The target was the DUF4174 domain-containing protein from Thioclava, possibly just one domain of it.

Target sequence: MEGSMISGMKAGISAAMLCAVGAGVNPAMADESLIEPLVVSRGDLSEYLWTNRVVLIFAPSAQDPDYRVASEMIVERRSGLRERDIVVLAETAPEQGGVLRVKFGVDGFRMLLIGKDGGIKMDEPAPIPAETLFATIDAMPMRQREMGEN

Starting minibinder sequence: NDSDDDDFKEFLKILSEMVKLFKGESLKKAKEFLKEFKEKGDKLDSEDEKHELMKEAFKKFINQFKDKFTPEIAKLAAKLQELLKKIFGDS

All structures and binding effects described here were predicted by computation, and none was measured in a laboratory.

## Design 1: K68→N/L84→V

The starting binder served as the first template, meaning the best design so far. Its K68, in helix 3, had no steady contact with the target, while L84, in helix 4, packed against the target's W50. For the K68→N/L84→V variant, the predicted strength of binding shrank sharply, and no reliable bound arrangement emerged. Valine is shorter than leucine and less suited to a helix, so it may have failed to reach the tryptophan, although K68→N could also have contributed.

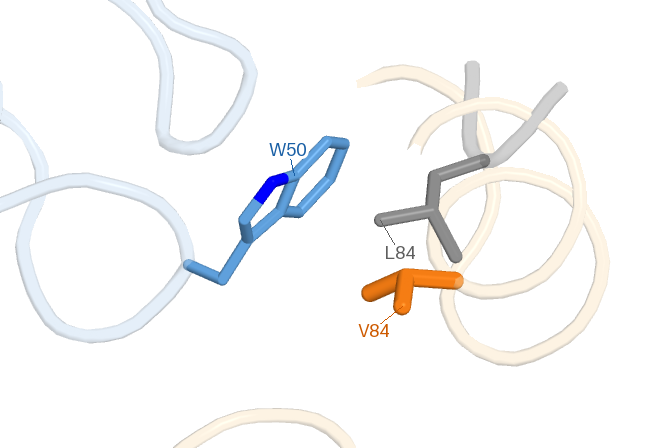
L84→V is shown beside target W50, with the old side chain in gray, the new one in orange and the target in blue. The close-ups each come from a single predicted structure, whose polar contacts are dashed; some don't hold up in repeat predictions, and the text doesn't count them.

## Design 2: I62→K/A74→I

Binder I62, in helix 3, grazed the target's S46, and A74, in helix 4, made no lasting contact. Introduced into the template, I62→K/A74→I produced a loss in predicted binding. The new lysine only brushed target S46 and L49, I74 stayed off the interface, and binder K66 lost its hydrogen bond to S46. A second positive charge one helical turn from K66 may have unsettled that bond, though the bulkier residue at 74 could not be ruled out.

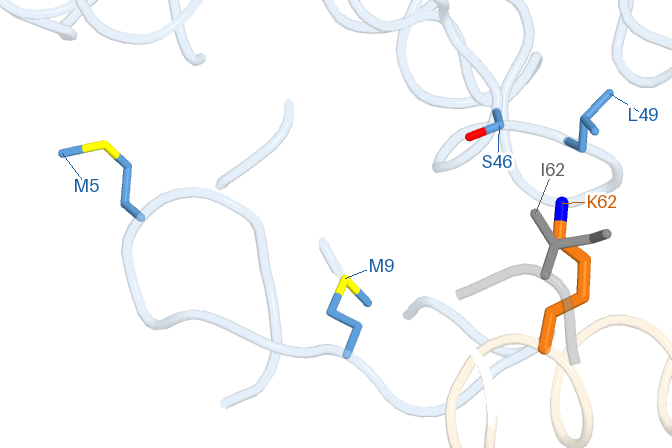
I62→K is shown with target M5, M9, S46 and L49.

## Design 3: Q81→N/D90→P

Binder Q81, in helix 4, packed on target W50 and hydrogen-bonded to both that residue and the backbone of D117. D90, in the binder's terminal loop, packed on target K121 and M140, formed a salt bridge with K121 and made a backbone-to-backbone hydrogen bond with M142. It also lay near the like charge of target D117. The predicted affinity of Q81→N/D90→P was far higher than the template's, and this design became the new template.

N81 kept the hydrogen bonds but no longer packed on W50. P90 gave up the salt bridge, packed on target M140 and P141, and retained the backbone bond to M142. Elsewhere, binder K59 gained a hydrogen bond to the W50 backbone, and binder S91 came to rest against W50. Proline plausibly stiffened the loop and removed the repulsion from D117, while the shorter amide may have held its bonds with less freedom to move. The share owed to each substitution was unknown.

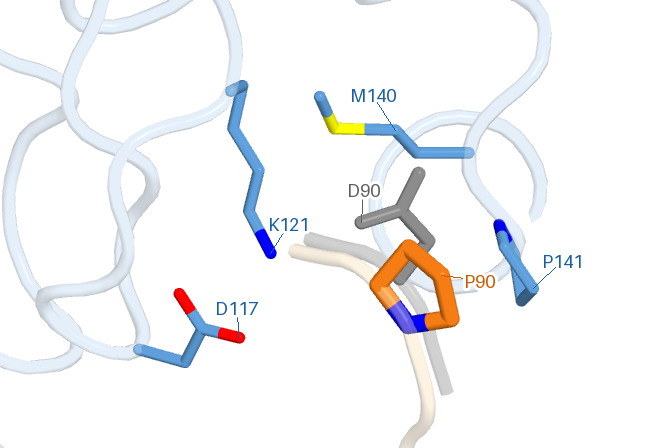
D90→P is shown with target D117, K121, M140 and P141.

## Design 4: K75→A/K85→R

Both substitutions lay in binder helix 4, where K75 had no steady target contact and K85 packed on the target's D117. For the K75→A/K85→R variant, the predicted strength of binding held about level, so the template was kept. A75 made no contact either. R85 packed on target W50 and D117 and formed a salt bridge with D117, but it also approached the positive charge of target K121. The attraction and repulsion may have cancelled.

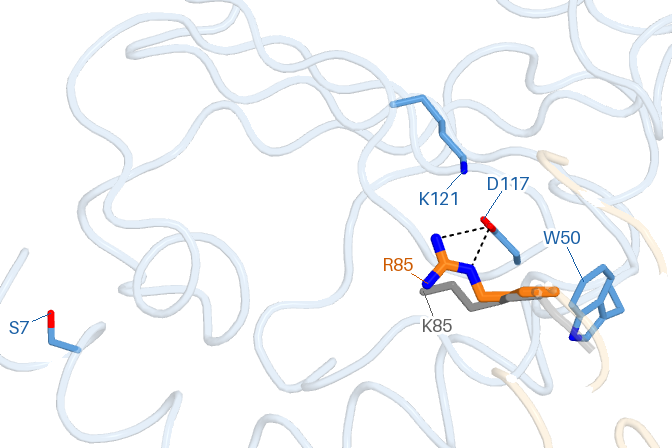
K85→R is shown with target S7, W50, D117 and K121.

## Design 5: K55→M/N81→Q

Binder K55, in helix 3, packed on target W50, and N81 hydrogen-bonded to W50 and the D117 backbone. Placed in the template, K55→M/N81→Q brought a loss in predicted binding. M55 still packed on W50. The restored glutamine kept the hydrogen bonds and leaned on W50 again, while binder S91 lost its contact with that residue. This suggested that the shorter asparagine let the binder's tail settle better around the tryptophan, but the methionine may have shared in the loss.

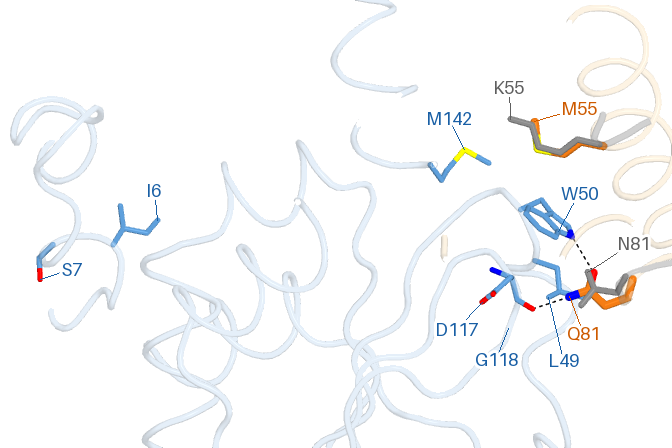
N81→Q and K55→M are shown with nearby target residues, including L49, W50, D117 and M142.

## Design 6: S3→Q/M18→A

S3 and M18 both sat in binder helix 1, and neither touched the target steadily. The computed affinity of S3→Q/M18→A was higher than the template's, and both substitutions were carried forward. Neither new residue reached the target, and binder K59 lost its hydrogen bond to the backbone of target W50, so these contacts did not explain the gain. Glutamine and alanine both suit helices, and an indirect effect through the binder's own fold was possible.

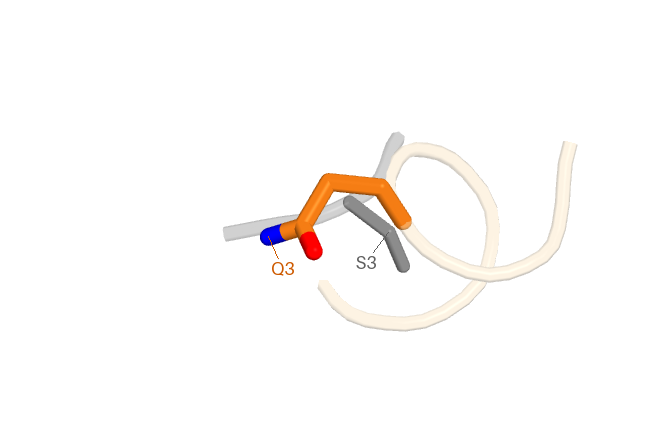
S3→Q is shown, with no target residue close enough to be drawn.

## Design 7: E25→D/K55→P

Binder E25, in helix 2, was off the interface, while K55 lay against the target's W50. For the E25→D/K55→P variant, the modelled strength of binding fell steeply. D25 made no contact and P55 still touched W50, but the binder shifted on the target, and its K59 and K85 no longer packed on the tryptophan. Proline cannot donate a helical backbone hydrogen bond, so distortion of helix 3 was the likeliest cause.

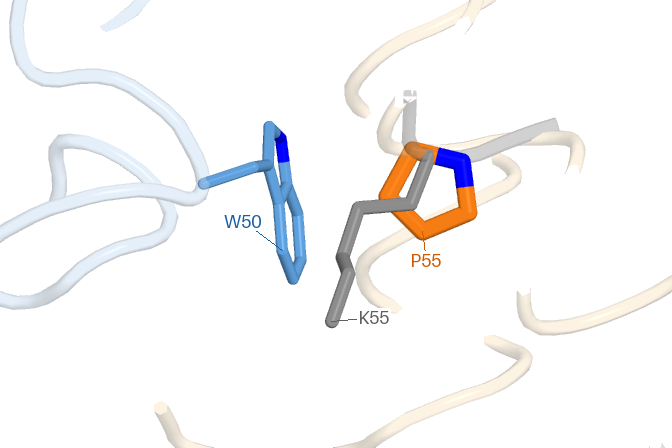
K55→P is shown beside target W50, with the old binder laid onto the new pose.

## Design 8: K55→I/I62→L

In the template's helix 3, K55 packed on target W50 and I62 on target S46. Introduced together, K55→I/I62→L produced no net change in predicted binding, and neither was kept. I55 maintained the packing on W50, while L62 made only glancing contact with target I6, S46 and L49. Position 55 apparently did not need a charge, perhaps because lysine had met the ring with the hydrocarbon part of its side chain. Leucine seemed an adequate nonpolar stand-in at 62.

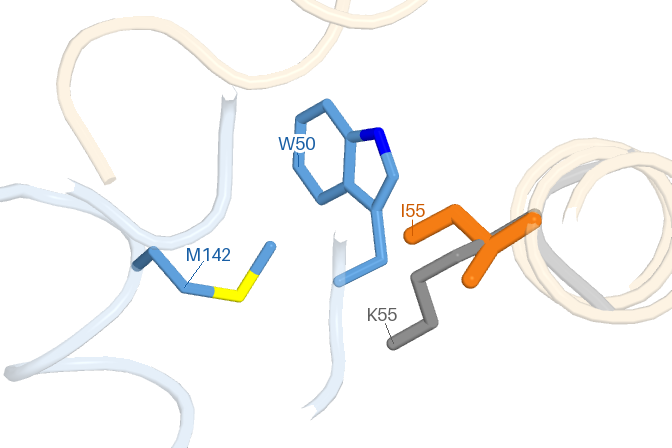
K55→I is shown with target W50 and M142, with the old binder laid onto the new pose.

## Design 9: L84→Q/K85→E

These neighbors in binder helix 4 both packed on target W50, and K85 also lay against target D117. The predicted affinity of L84→Q/K85→E was far lower than the template's, and the binder could not be placed on the target with confidence. Glutamine put a polar group where leucine had covered the aromatic ring, and glutamate would have brought a negative charge close to D117. Either could have been enough to disrupt the interface.

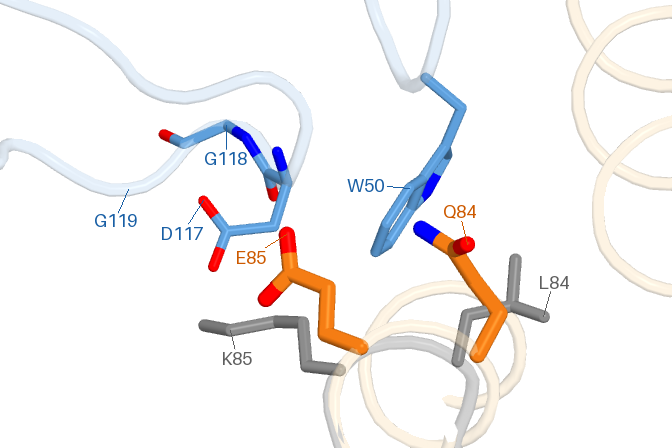
K85→E and L84→Q are shown with target W50, D117, G118 and G119, with the variant laid onto the earlier design's pose.

## Design 10: L84→S/S91→R

Binder L84 rested on target W50. S91, the binder's last residue, nestled among target W50, K116, D117 and M142, with backbone hydrogen bonds to R53 and K116. For the L84→S/S91→R variant, the expected strength of binding dropped greatly, leaving no dependable model of the complex. Serine at 84 probably offered too little nonpolar surface. Arginine at 91 may have been too large for its niche, and would have added positive charge near R53 and K116.

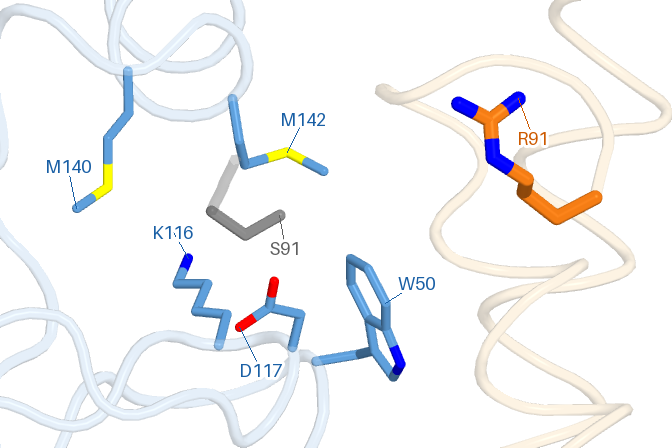
S91→R is shown with target W50, K116, D117, M140 and M142, with the variant laid onto the earlier design's pose.

## Design 11: K55→W/P90→M

Binder K55 packed on target W50, while P90 packed on target M140 and P141 and shared a backbone hydrogen bond with M142. Introduced into the template, K55→W/P90→M produced a large loss in predicted binding. W55 packed on target W50 and added a hydrogen bond to its backbone. M90 kept the contacts with M140 and M142 but lost P141, and binder K66 no longer bonded to target S46. A flexible methionine may have loosened the terminal loop, or the bulky tryptophan may have nudged helix 3.

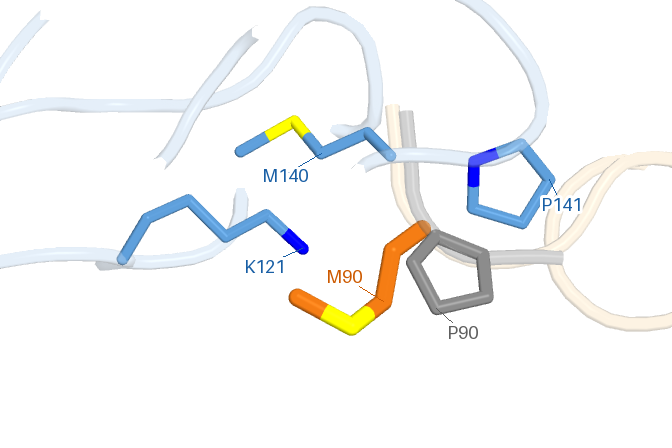
P90→M is shown with target K121, M140 and P141, with the old binder laid onto the new pose.

## Design 12: K59→F/P90→L

K59, in binder helix 3, packed on target W50, and P90 held the terminal loop against target M140, P141 and M142. The computed affinity of K59→F/P90→L was far below the template's, and the bound position became uncertain. Together with design 11, this hinted that position 90 depended on proline's compact, rigid ring more than on hydrophobicity. Both designs also added an aromatic residue beside W50, however, so crowding there was an equally possible explanation.

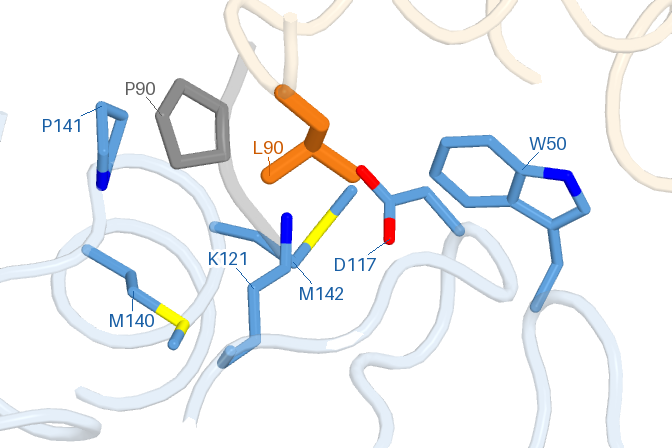
P90→L is shown with nearby target residues, including M140, P141 and M142, with the variant laid onto the earlier design's pose.

## Design 13: L84→Q/K85→S

In the template, L84 and K85 both lay on target W50, with K85 also reaching target D117. For the L84→Q/K85→S variant, the predicted strength of binding shrank severely, and no convincing complex was obtained. Serine carries no charge, so repulsion from D117 could not explain this result as it might have in design 9. The shared L84→Q was a likely cause, although both designs also removed the long, positive side chain at 85.

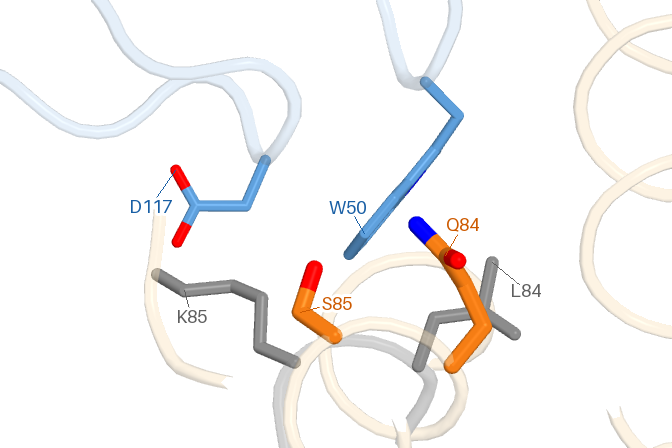
K85→S and L84→Q are shown with target W50 and D117, with the variant laid onto the earlier design's pose.

## Design 14: N81→S/L84→V

Binder N81 hydrogen-bonded to target W50 and the D117 backbone, and L84 packed on W50 one helical turn away. Made in the template, N81→S/L84→V caused a large loss in predicted binding, with no trustworthy placement of the binder. Serine was probably too short to bridge the asparagine's partners. Valine at 84 had accompanied a similar collapse in design 1, which strengthened the inference that this position needed leucine's reach.

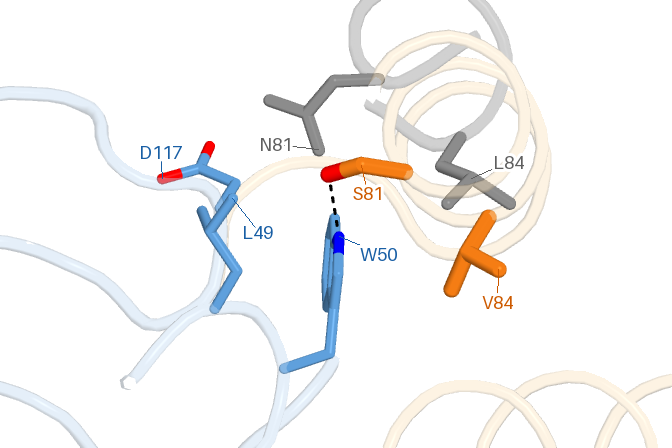
N81→S and L84→V are shown with target L49, W50 and D117.

## Design 15: I62→S/N81→D

Binder I62 packed on target S46, and N81 linked target W50 to the backbone of D117. The modelled affinity of I62→S/N81→D was much lower than the template's. S62 lost steady contact with the target, and D81 kept only the bond to W50. In the binder's tail, P90 and S91 lost their backbone hydrogen bonds to target M142 and K116, respectively. Aspartate resembles asparagine in shape, but its charged side chain cannot donate a hydrogen bond and may have been repelled by D117. The lost packing at 62 could have added to the damage.

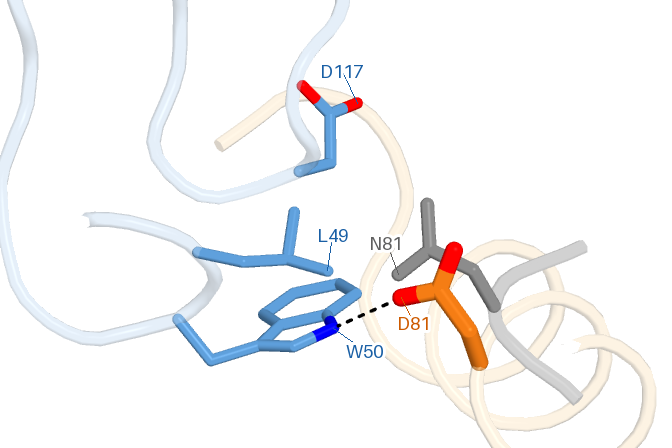
N81→D is shown with target L49, W50 and D117.

## Design 16: K66→R/N81→W

K66, in binder helix 3, formed a salt bridge with target D44 and both packed on and hydrogen-bonded to target S46. Binder N81 made its bonds to W50 and the D117 backbone. For the K66→R/N81→W variant, the predicted strength of binding fell sharply, and the binder had no well-defined position on the target. Arginine preserved the charge at 66, so the more drastic N81→W was the stronger suspect. A large indole was unlikely to fit where a small amide had bonded.

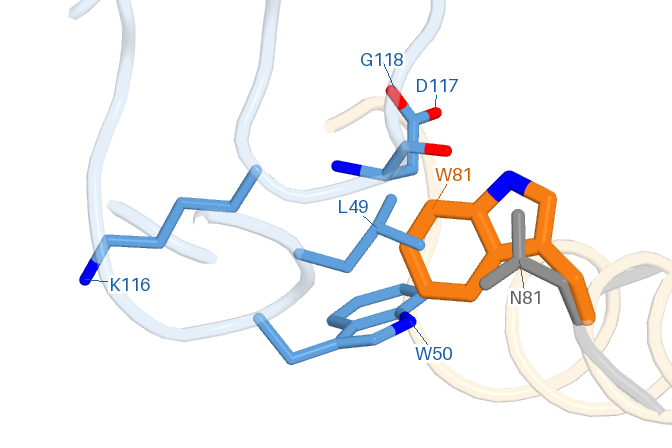
N81→W is shown with target L49, W50, K116, D117 and G118, with the variant laid onto the earlier design's pose.

## The best design and what the target favored

Design 6 was the best overall, carrying S3→Q/M18→A/Q81→N/D90→P relative to the start. Its predicted binding was far stronger than the starting binder's, and its interface was modelled with confidence.

Final binder sequence: NDQDDDDFKEFLKILSEAVKLFKGESLKKAKEFLKEFKEKGDKLDSEDEKHELMKEAFKKFINQFKDKFTPEIAKLAAKLNELLKKIFGPS

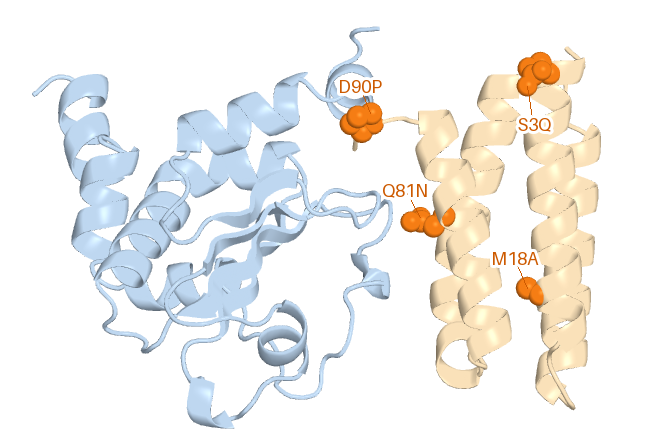
The whole final complex is shown with the target in pale blue, the binder in pale orange and the side chains that differ from the start as orange spheres.

The predictions favored a binder that enclosed the target's loop residue W50 between helices 3 and 4, using K55, F58, K59, L84, K85 and F88. Binder F58 also reached target L49, and F88 reached M142 and R145, though neither phenylalanine was varied. Leucine appeared important at 84, since every design with a shorter or polar residue there lost its defined pose. Position 55 accepted lysine or isoleucine, and position 85 accepted a long, positive side chain, either lysine or arginine.

Around that center, the predictions favored a small neutral amide, asparagine, at binder position 81 to bridge target W50 and the D117 backbone. They favored proline at 90 against target M140 and P141, followed by a small serine at 91, with the tail's backbone bonding to target M142, K116 and R53. At the other edge, they favored isoleucine or leucine at 62 near target S46, and lysine at 66 to engage S46 and D44.

Because substitutions came in pairs, these preferences remained inferences. With that caution, the predictions argued against acidic residues near target D117, proline within helix 3, added aromatic bulk around W50, polar residues at binder positions 62 and 84, and larger, flexible side chains at 90 and 91.